Single substitutions in a minibinder against a Methylocaldum AP2/ERF family transcription factor

Target sequence: MRFITRLDTSTCGWWVRVYWDGKMVASRLFSDSVHGGPERALNAAQRFRDEMVVVYGIPPATKVGYHARDRRNQDGYVGLSVTVDCRERPSKACWTARFIRDGRQAKQSFSIRKYGYEGAYRLAAKVRRQATGHPVPKTCPPPPEWLQHWLKNIDQAG

Starting binder sequence: QSLMELYRIAQRARRIADEYDFPDPIVSIIDDLRNKARRRLREEARGERDEHEYQVLQNAVNQLVGVVRKEAARQIARRLAQQ

Predicted complex (target, then binder):
Amino acid sequence: MRFITRLDTSTCGWWVRVYWDGKMVASRLFSDSVHGGPERALNAAQRFRDEMVVVYGIPPATKVGYHARDRRNQDGYVGLSVTVDCRERPSKACWTARFIRDGRQAKQSFSIRKYGYEGAYRLAAKVRRQATGHPVPKTCPPPPEWLQHWLKNIDQAG
Amino acid sequence: QSLMELYRIAQRARRIADEYDFPDPIVSIIDDLRNKARRRLREEARGERDEHEYQVLQNAVNQLVGVVRKEAARQIARRLAQQ
């Protein structure tokens, strides 16, 4: 669903975030309670999204497959990302697989320092594939810019 | 409320989301807002102003605080119920 995310947290609703030319040009949460239920909230969210698409002249969406990059996370694929608590400590970076287990959010992380950049990806992708039953790309995405410097220095030291 | 403060709020929200294992949809929103705030900081450092994007980010980050606080409370309660 383009630009619309379902939240089933303590706050239930539809969060619209509209992107144009790499910028977030609109953001609004349509709560179920304010709009009289999830279906009415979705209708309001879709109308707002459609209005913003017209206002900014946003082109039609490209169909997203299992192999697509996650538009909300440029550093990985859907459910697979490079994570770190602090980018000043890139040696703590991990590839993290996220999934649903028994109706609950779950995650598993693999240290890039321990397994290597691509090795950690392969382990996280295996966990994601096993947990979801969906294929995951074998091609590891390129590292984010904040990690590239550290990876280059490891290669030189090594 | 500065752009740097918005970025720091999003960073704290991300740490809370990791500590309490927030659902993927809200984690994705946190990451997006943090990344957009960081990009705005770099652009403003280069002299590129965008008041509209700042206002959109400010509103979104302020709304995120309430959502994160409520979700953290739910996850804490869930953990206690599982003991």

The target is an AP2/ERF family transcription factor from an unclassified Methylocaldum, possibly a single domain of it. The site consists mostly of strands, which present nonpolar L7, W15 and M24 alongside Y19 and positively charged R17, K23 and R28, with a loop contributing T9, S10 and T11. The 83-residue binder meets this surface mainly through its second and third helices.

All structures and binding effects are computed estimates, untested by experiment. Each variant carries one substitution in the binder and is compared with the reference, the best design up to that point.

The P25->K variant looks like a large step backward in predicted binding. P25, in helix 2, only grazes target T5, R6 and L7. Lysine packs against T5 and hydrogen bonds to the R6 backbone, but the binder shifts, and its I26 and E71 stop packing against target T9. The new contacts apparently do not repay that disturbance.

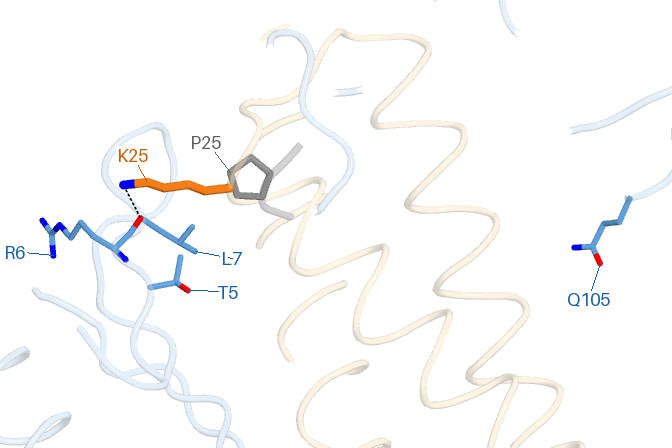
P25->K is shown with the old side chain in gray, the new one in orange, and target T5, R6, L7 and Q105 in blue. The close-ups each come from a single predicted structure, whose polar contacts are dashed; the text goes by what most predictions agree on, which may be fewer bonds.

Binding of the target after P23->L is predicted to deteriorate sharply. P23 lies in the loop before helix 2 and makes marginal contact with target T9, while the leucine variant yields no reliable bound arrangement. So light a contact hardly explains the loss, which suggests that the rigid proline helps shape the loop.

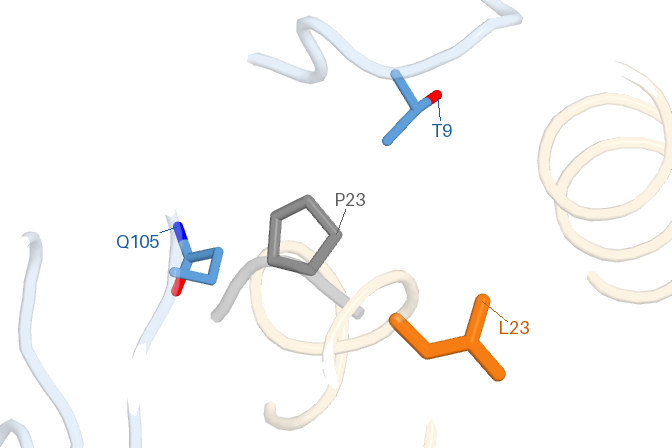
P23->L is overlaid on the reference pose beside target T9 and Q105.

The S28->D variant is expected to bind more strongly than the reference. Serine and aspartate at this helix 2 position both just brush target R17, so direct contacts do not explain the gain. A negative charge may suit the surroundings, which also include target K126 and R129. D28 is carried forward in the new reference.

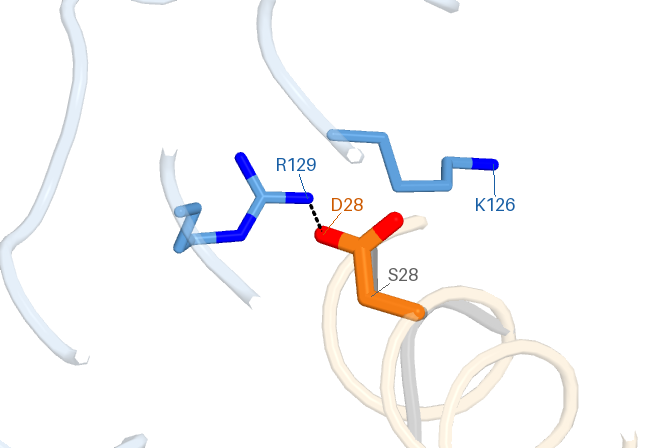
S28->D is shown near target K126 and R129, with the previous binder overlaid on the new pose.

L33->F looks like a major setback in the models. L33, in helix 2, packs against target M24, whereas with phenylalanine the binder cannot be placed with confidence. A larger, rigid ring probably fits this spot less well than the branched aliphatic side chain.

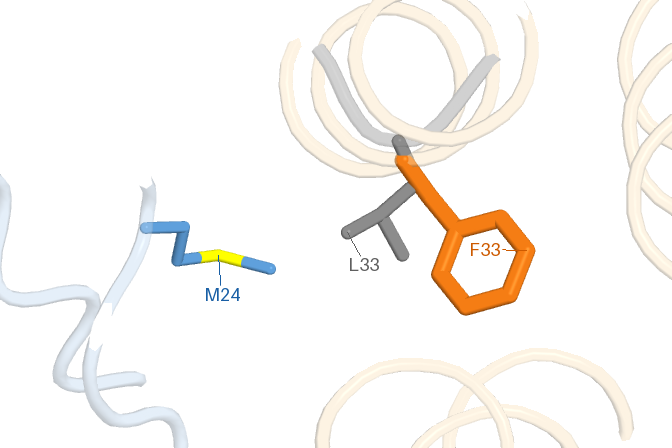
L33->F is overlaid on the reference pose beside target M24.

After E53->K, predicted binding falls steeply. E53, in helix 3, lies against target K23. Lysine keeps that packing but brings two positive charges together, and the salt bridge from binder D50 to K23 disappears, as does the contact of binder I29 with target T5. Charge repulsion is the likely cause.

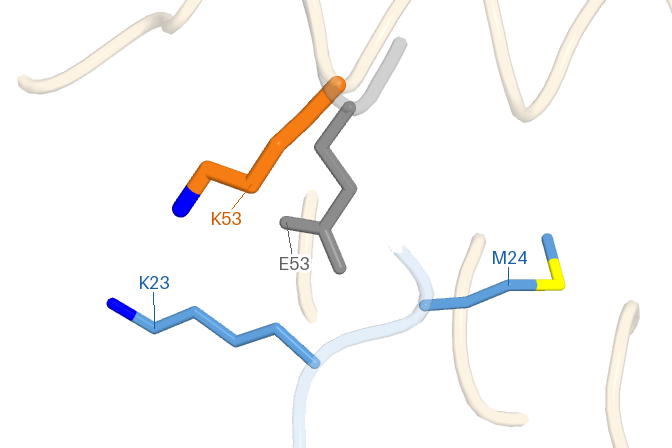
E53->K is shown with target K23 and M24.

The I26->V variant is expected to show weaker binding than the reference. I26, in helix 2, rests on target L7 and T9, which valine, one carbon smaller, scarcely reaches. Binder I29 also loses its packing against target T5 and L7, and binder R39 comes close to the like-charged target R101. The extra reach of isoleucine appears to help seat this end of the helix.

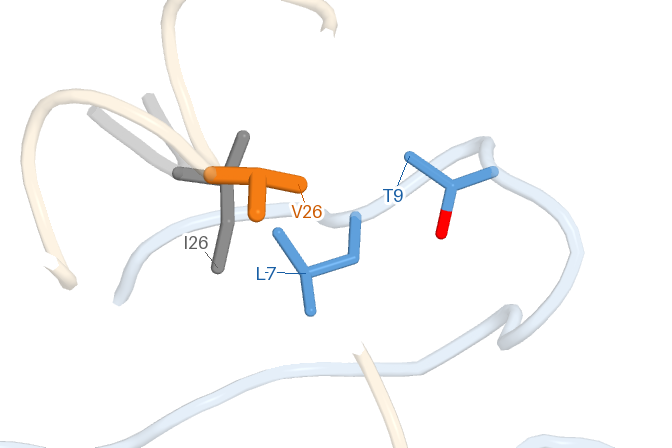
I26->V is shown with target L7 and T9.

D32->L looks like a large loss in computed binding. D32, in helix 2, forms a salt bridge with target R17 and both hydrogen bonds to and packs against target Y19. Leucine can supply neither polar interaction, and no dependable complex emerges. This part of the site seems to need a polar partner.

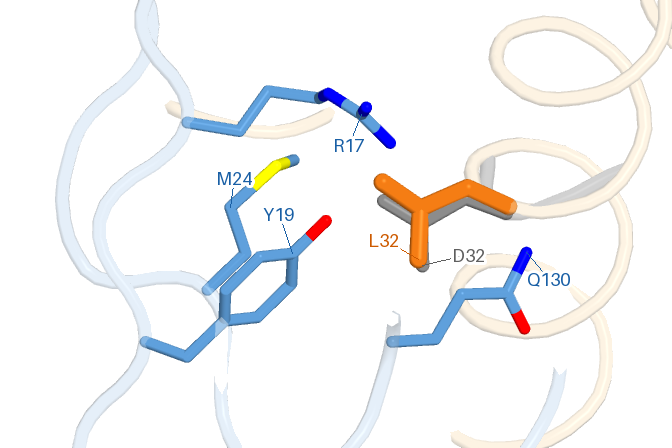
D32->L is overlaid on the reference pose among target R17, Y19, M24 and Q130.

Binding after Q63->E is predicted to improve. Q63, in helix 3, packs against target W15 and L29 and hydrogen bonds to the L29 backbone. Glutamate keeps the W15 contact and the hydrogen bond but gives up the L29 packing, so no added contact accounts for the gain. Its charge may complement a surface bearing target R28, with little change in shape. E63 joins D28 in the reference.

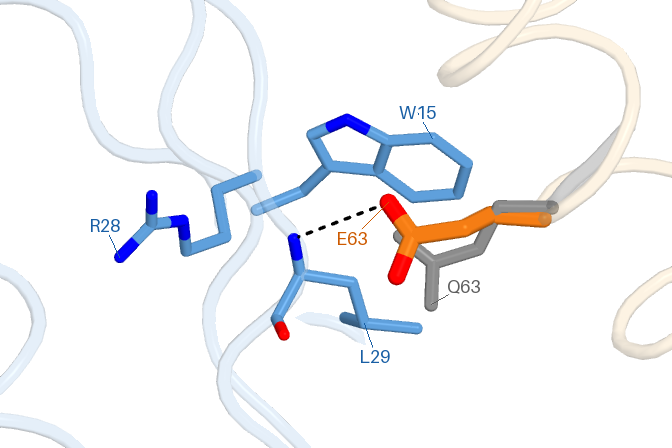
Q63->E is shown with target W15, R28 and L29.

The E63->L variant is expected to bind more weakly than this new reference. Leucine still lies against target W15 but cannot hydrogen bond to the target L29 backbone. Although binder E71 gains a hydrogen bond to target S10, nonpolar packing at position 63 appears to be a poor exchange for the charge and polarity of glutamate.

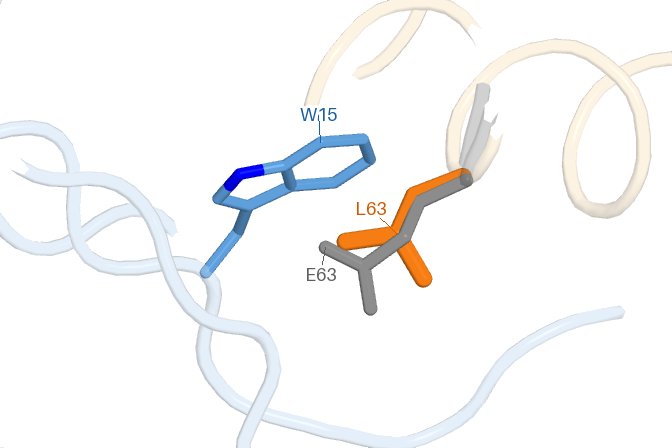
E63->L is shown beside target W15, with the reference overlaid on the new pose.

I29->H looks far worse in the predictions. From helix 2, I29 contacts target T5, L7, W15 and R17, placing it at the heart of the interface. The histidine variant has no convincing docked position. A flat, polar ring probably cannot fill this largely nonpolar space as isoleucine does.

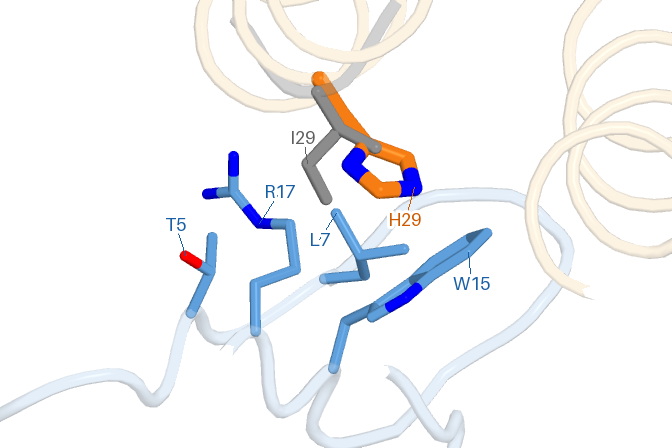
I29->H is overlaid on the reference pose among target T5, L7, W15 and R17.

With A60->L, modeled binding deteriorates. A60, in helix 3, only skims target W15 and S27, while leucine packs against both and against target M24. The binder shifts and gains further helix 3 contacts, but its I29 leaves target T5 and L7, and its L33 leaves M24. The added bulk seems to win contacts for one helix at the expense of the other.

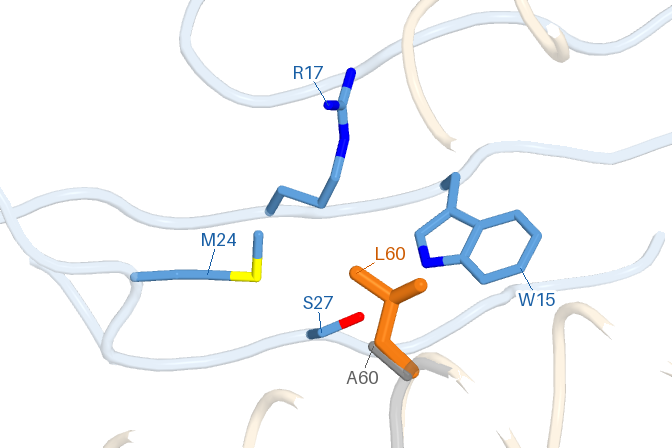
A60->L is shown with target W15, R17, M24 and S27, with the reference overlaid on the new pose.

The K70->D variant is expected to bind on par with the reference. Lysine at this helix 3 position now has only glancing contact with target S10 and T11, and the same holds for aspartate. Tolerance of a charge reversal suggests a peripheral role. The reference keeps K70.

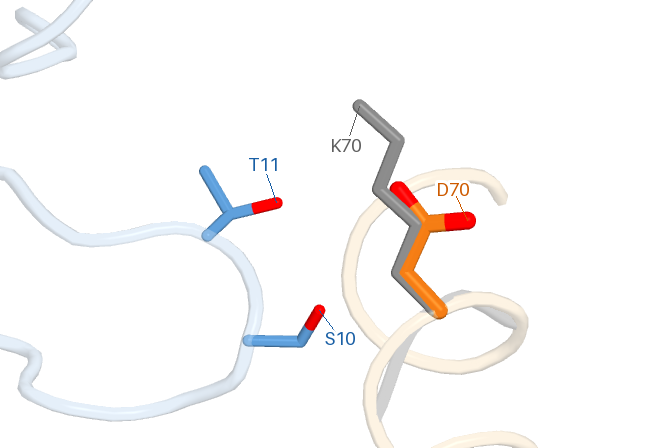
K70->D is shown near target S10 and T11, with the reference overlaid on the new pose.

R39->H looks essentially neutral for predicted binding. In the reference, R39 of helix 2 just reaches target G22 and K23. Histidine makes no persistent contact, while binder K36 picks up a hydrogen bond to the G22 backbone. Little seems to depend on the arginine, and the substitution is not adopted.

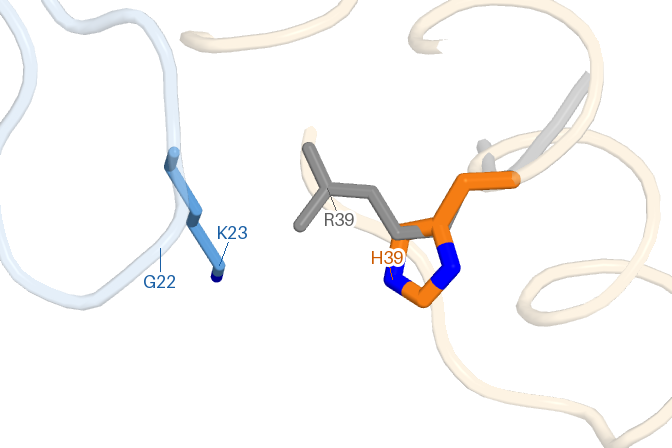
R39->H is shown with target G22 and K23.

Binding after E63->R is predicted to weaken greatly. Glutamate contacts target W15 and the target L29 backbone, whereas arginine leaves the binder without a well-defined placement. Its length may contribute, but the series at this position fits a charge preference: negative glutamate fares best, neutral glutamine and leucine less well, and positive arginine very poorly.

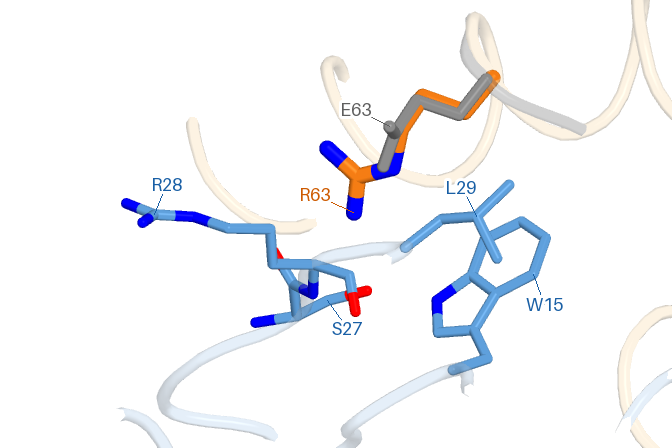
E63->R is overlaid on the reference pose among target W15, S27, R28 and L29.

The L33->Y variant is expected to show weaker binding than the reference. Tyrosine retains leucine's contact with target M24, adds packing against target W15 and R17, and hydrogen bonds to W15 and target S27. Helix 3 also gains contacts, yet binder I29 again loses target T5 and L7. As with phenylalanine, the ring seems hard to accommodate, although the hydroxyl's hydrogen bonds may soften the penalty.

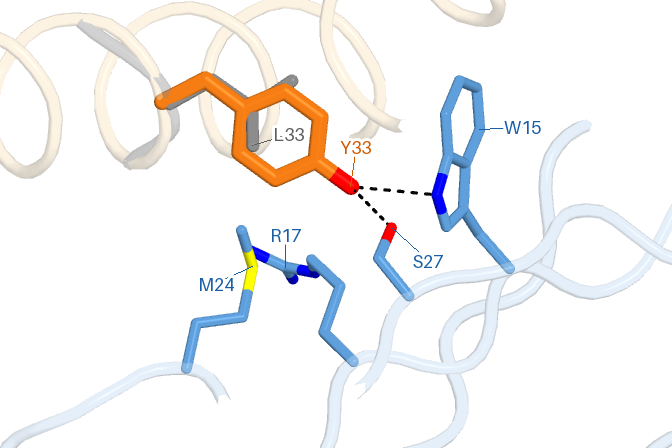
L33->Y is shown with target W15, R17, M24 and S27.

E43->A looks like an even trade in the models. Neither residue at this helix 2 position holds a lasting contact with the target. Salt bridges appear elsewhere, from binder D28 to target R129 and from binder D31 to target K126, but they bring no evident net benefit. The reference keeps E43.

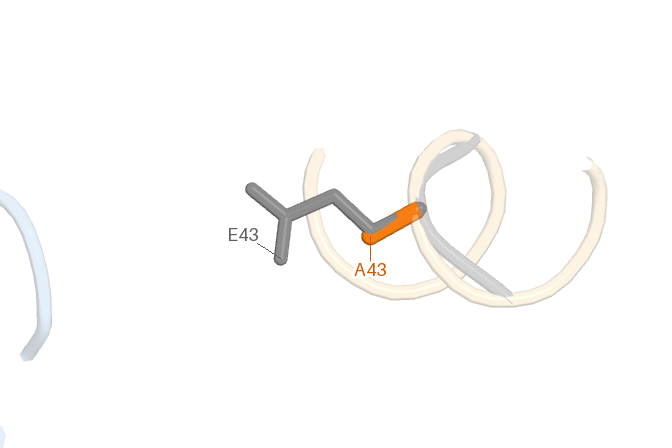
E43->A is shown with the reference overlaid on the new pose and no target residue close enough to draw.

After D32->S, predicted binding deteriorates severely. Serine preserves a hydrogen bond to target Y19 but loses the packing against it and the salt bridge to target R17, and the binder shifts. New hydrogen bonds involving binder K36 and K70 do not rescue it. Together with the leucine result, this suggests that polarity alone is insufficient and that position 32 needs the carboxylate.

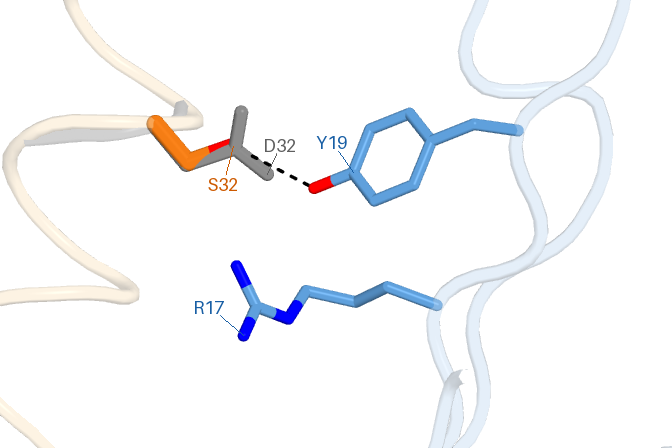
D32->S is shown with target R17 and Y19, with the reference overlaid on the new pose.

The best design overall is S28->D/Q63->E. It is predicted to bind far better than the starting design, and its interface is modeled with confidence.

Final binder sequence: QSLMELYRIAQRARRIADEYDFPDPIVDIIDDLRNKARRRLREEARGERDEHEYQVLQNAVNELVGVVRKEAARQIARRLAQQ

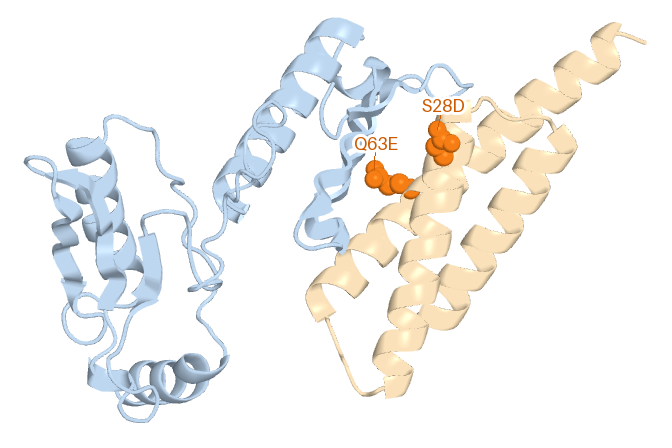
The final complex is shown with the target in pale blue, the binder in pale orange, and the side chains changed by S28->D/Q63->E as orange spheres.

Against this target, the predictions favor a closely fitted aliphatic core bordered by acidic residues. On binder helix 2, I26 covers target L7 and T9, I29 lies across target T5, L7, W15 and R17, and L33 meets target M24. On helix 3, V56, L64 and V67 extend the packing, although these positions are not varied. Around the core, the models favor binder D32 against target R17 and Y19, binder E53 near target K23 with the D50 salt bridge intact, and negative charge at binder positions 28 and 63, where the benefit is probably electrostatic.

The predictions disfavor positive charge at binder positions 53 and 63, loss of the carboxylate at 32, a shorter side chain at 26, and the replacements tried for P23 and P25. They also disfavor histidine at 29, aromatic rings at 33 and leucine in place of the small A60, while positions 39, 43 and 70 tolerate the substitutions tried. Added contacts bring no predicted advantage here when they come at the cost of the existing helix 2 packing.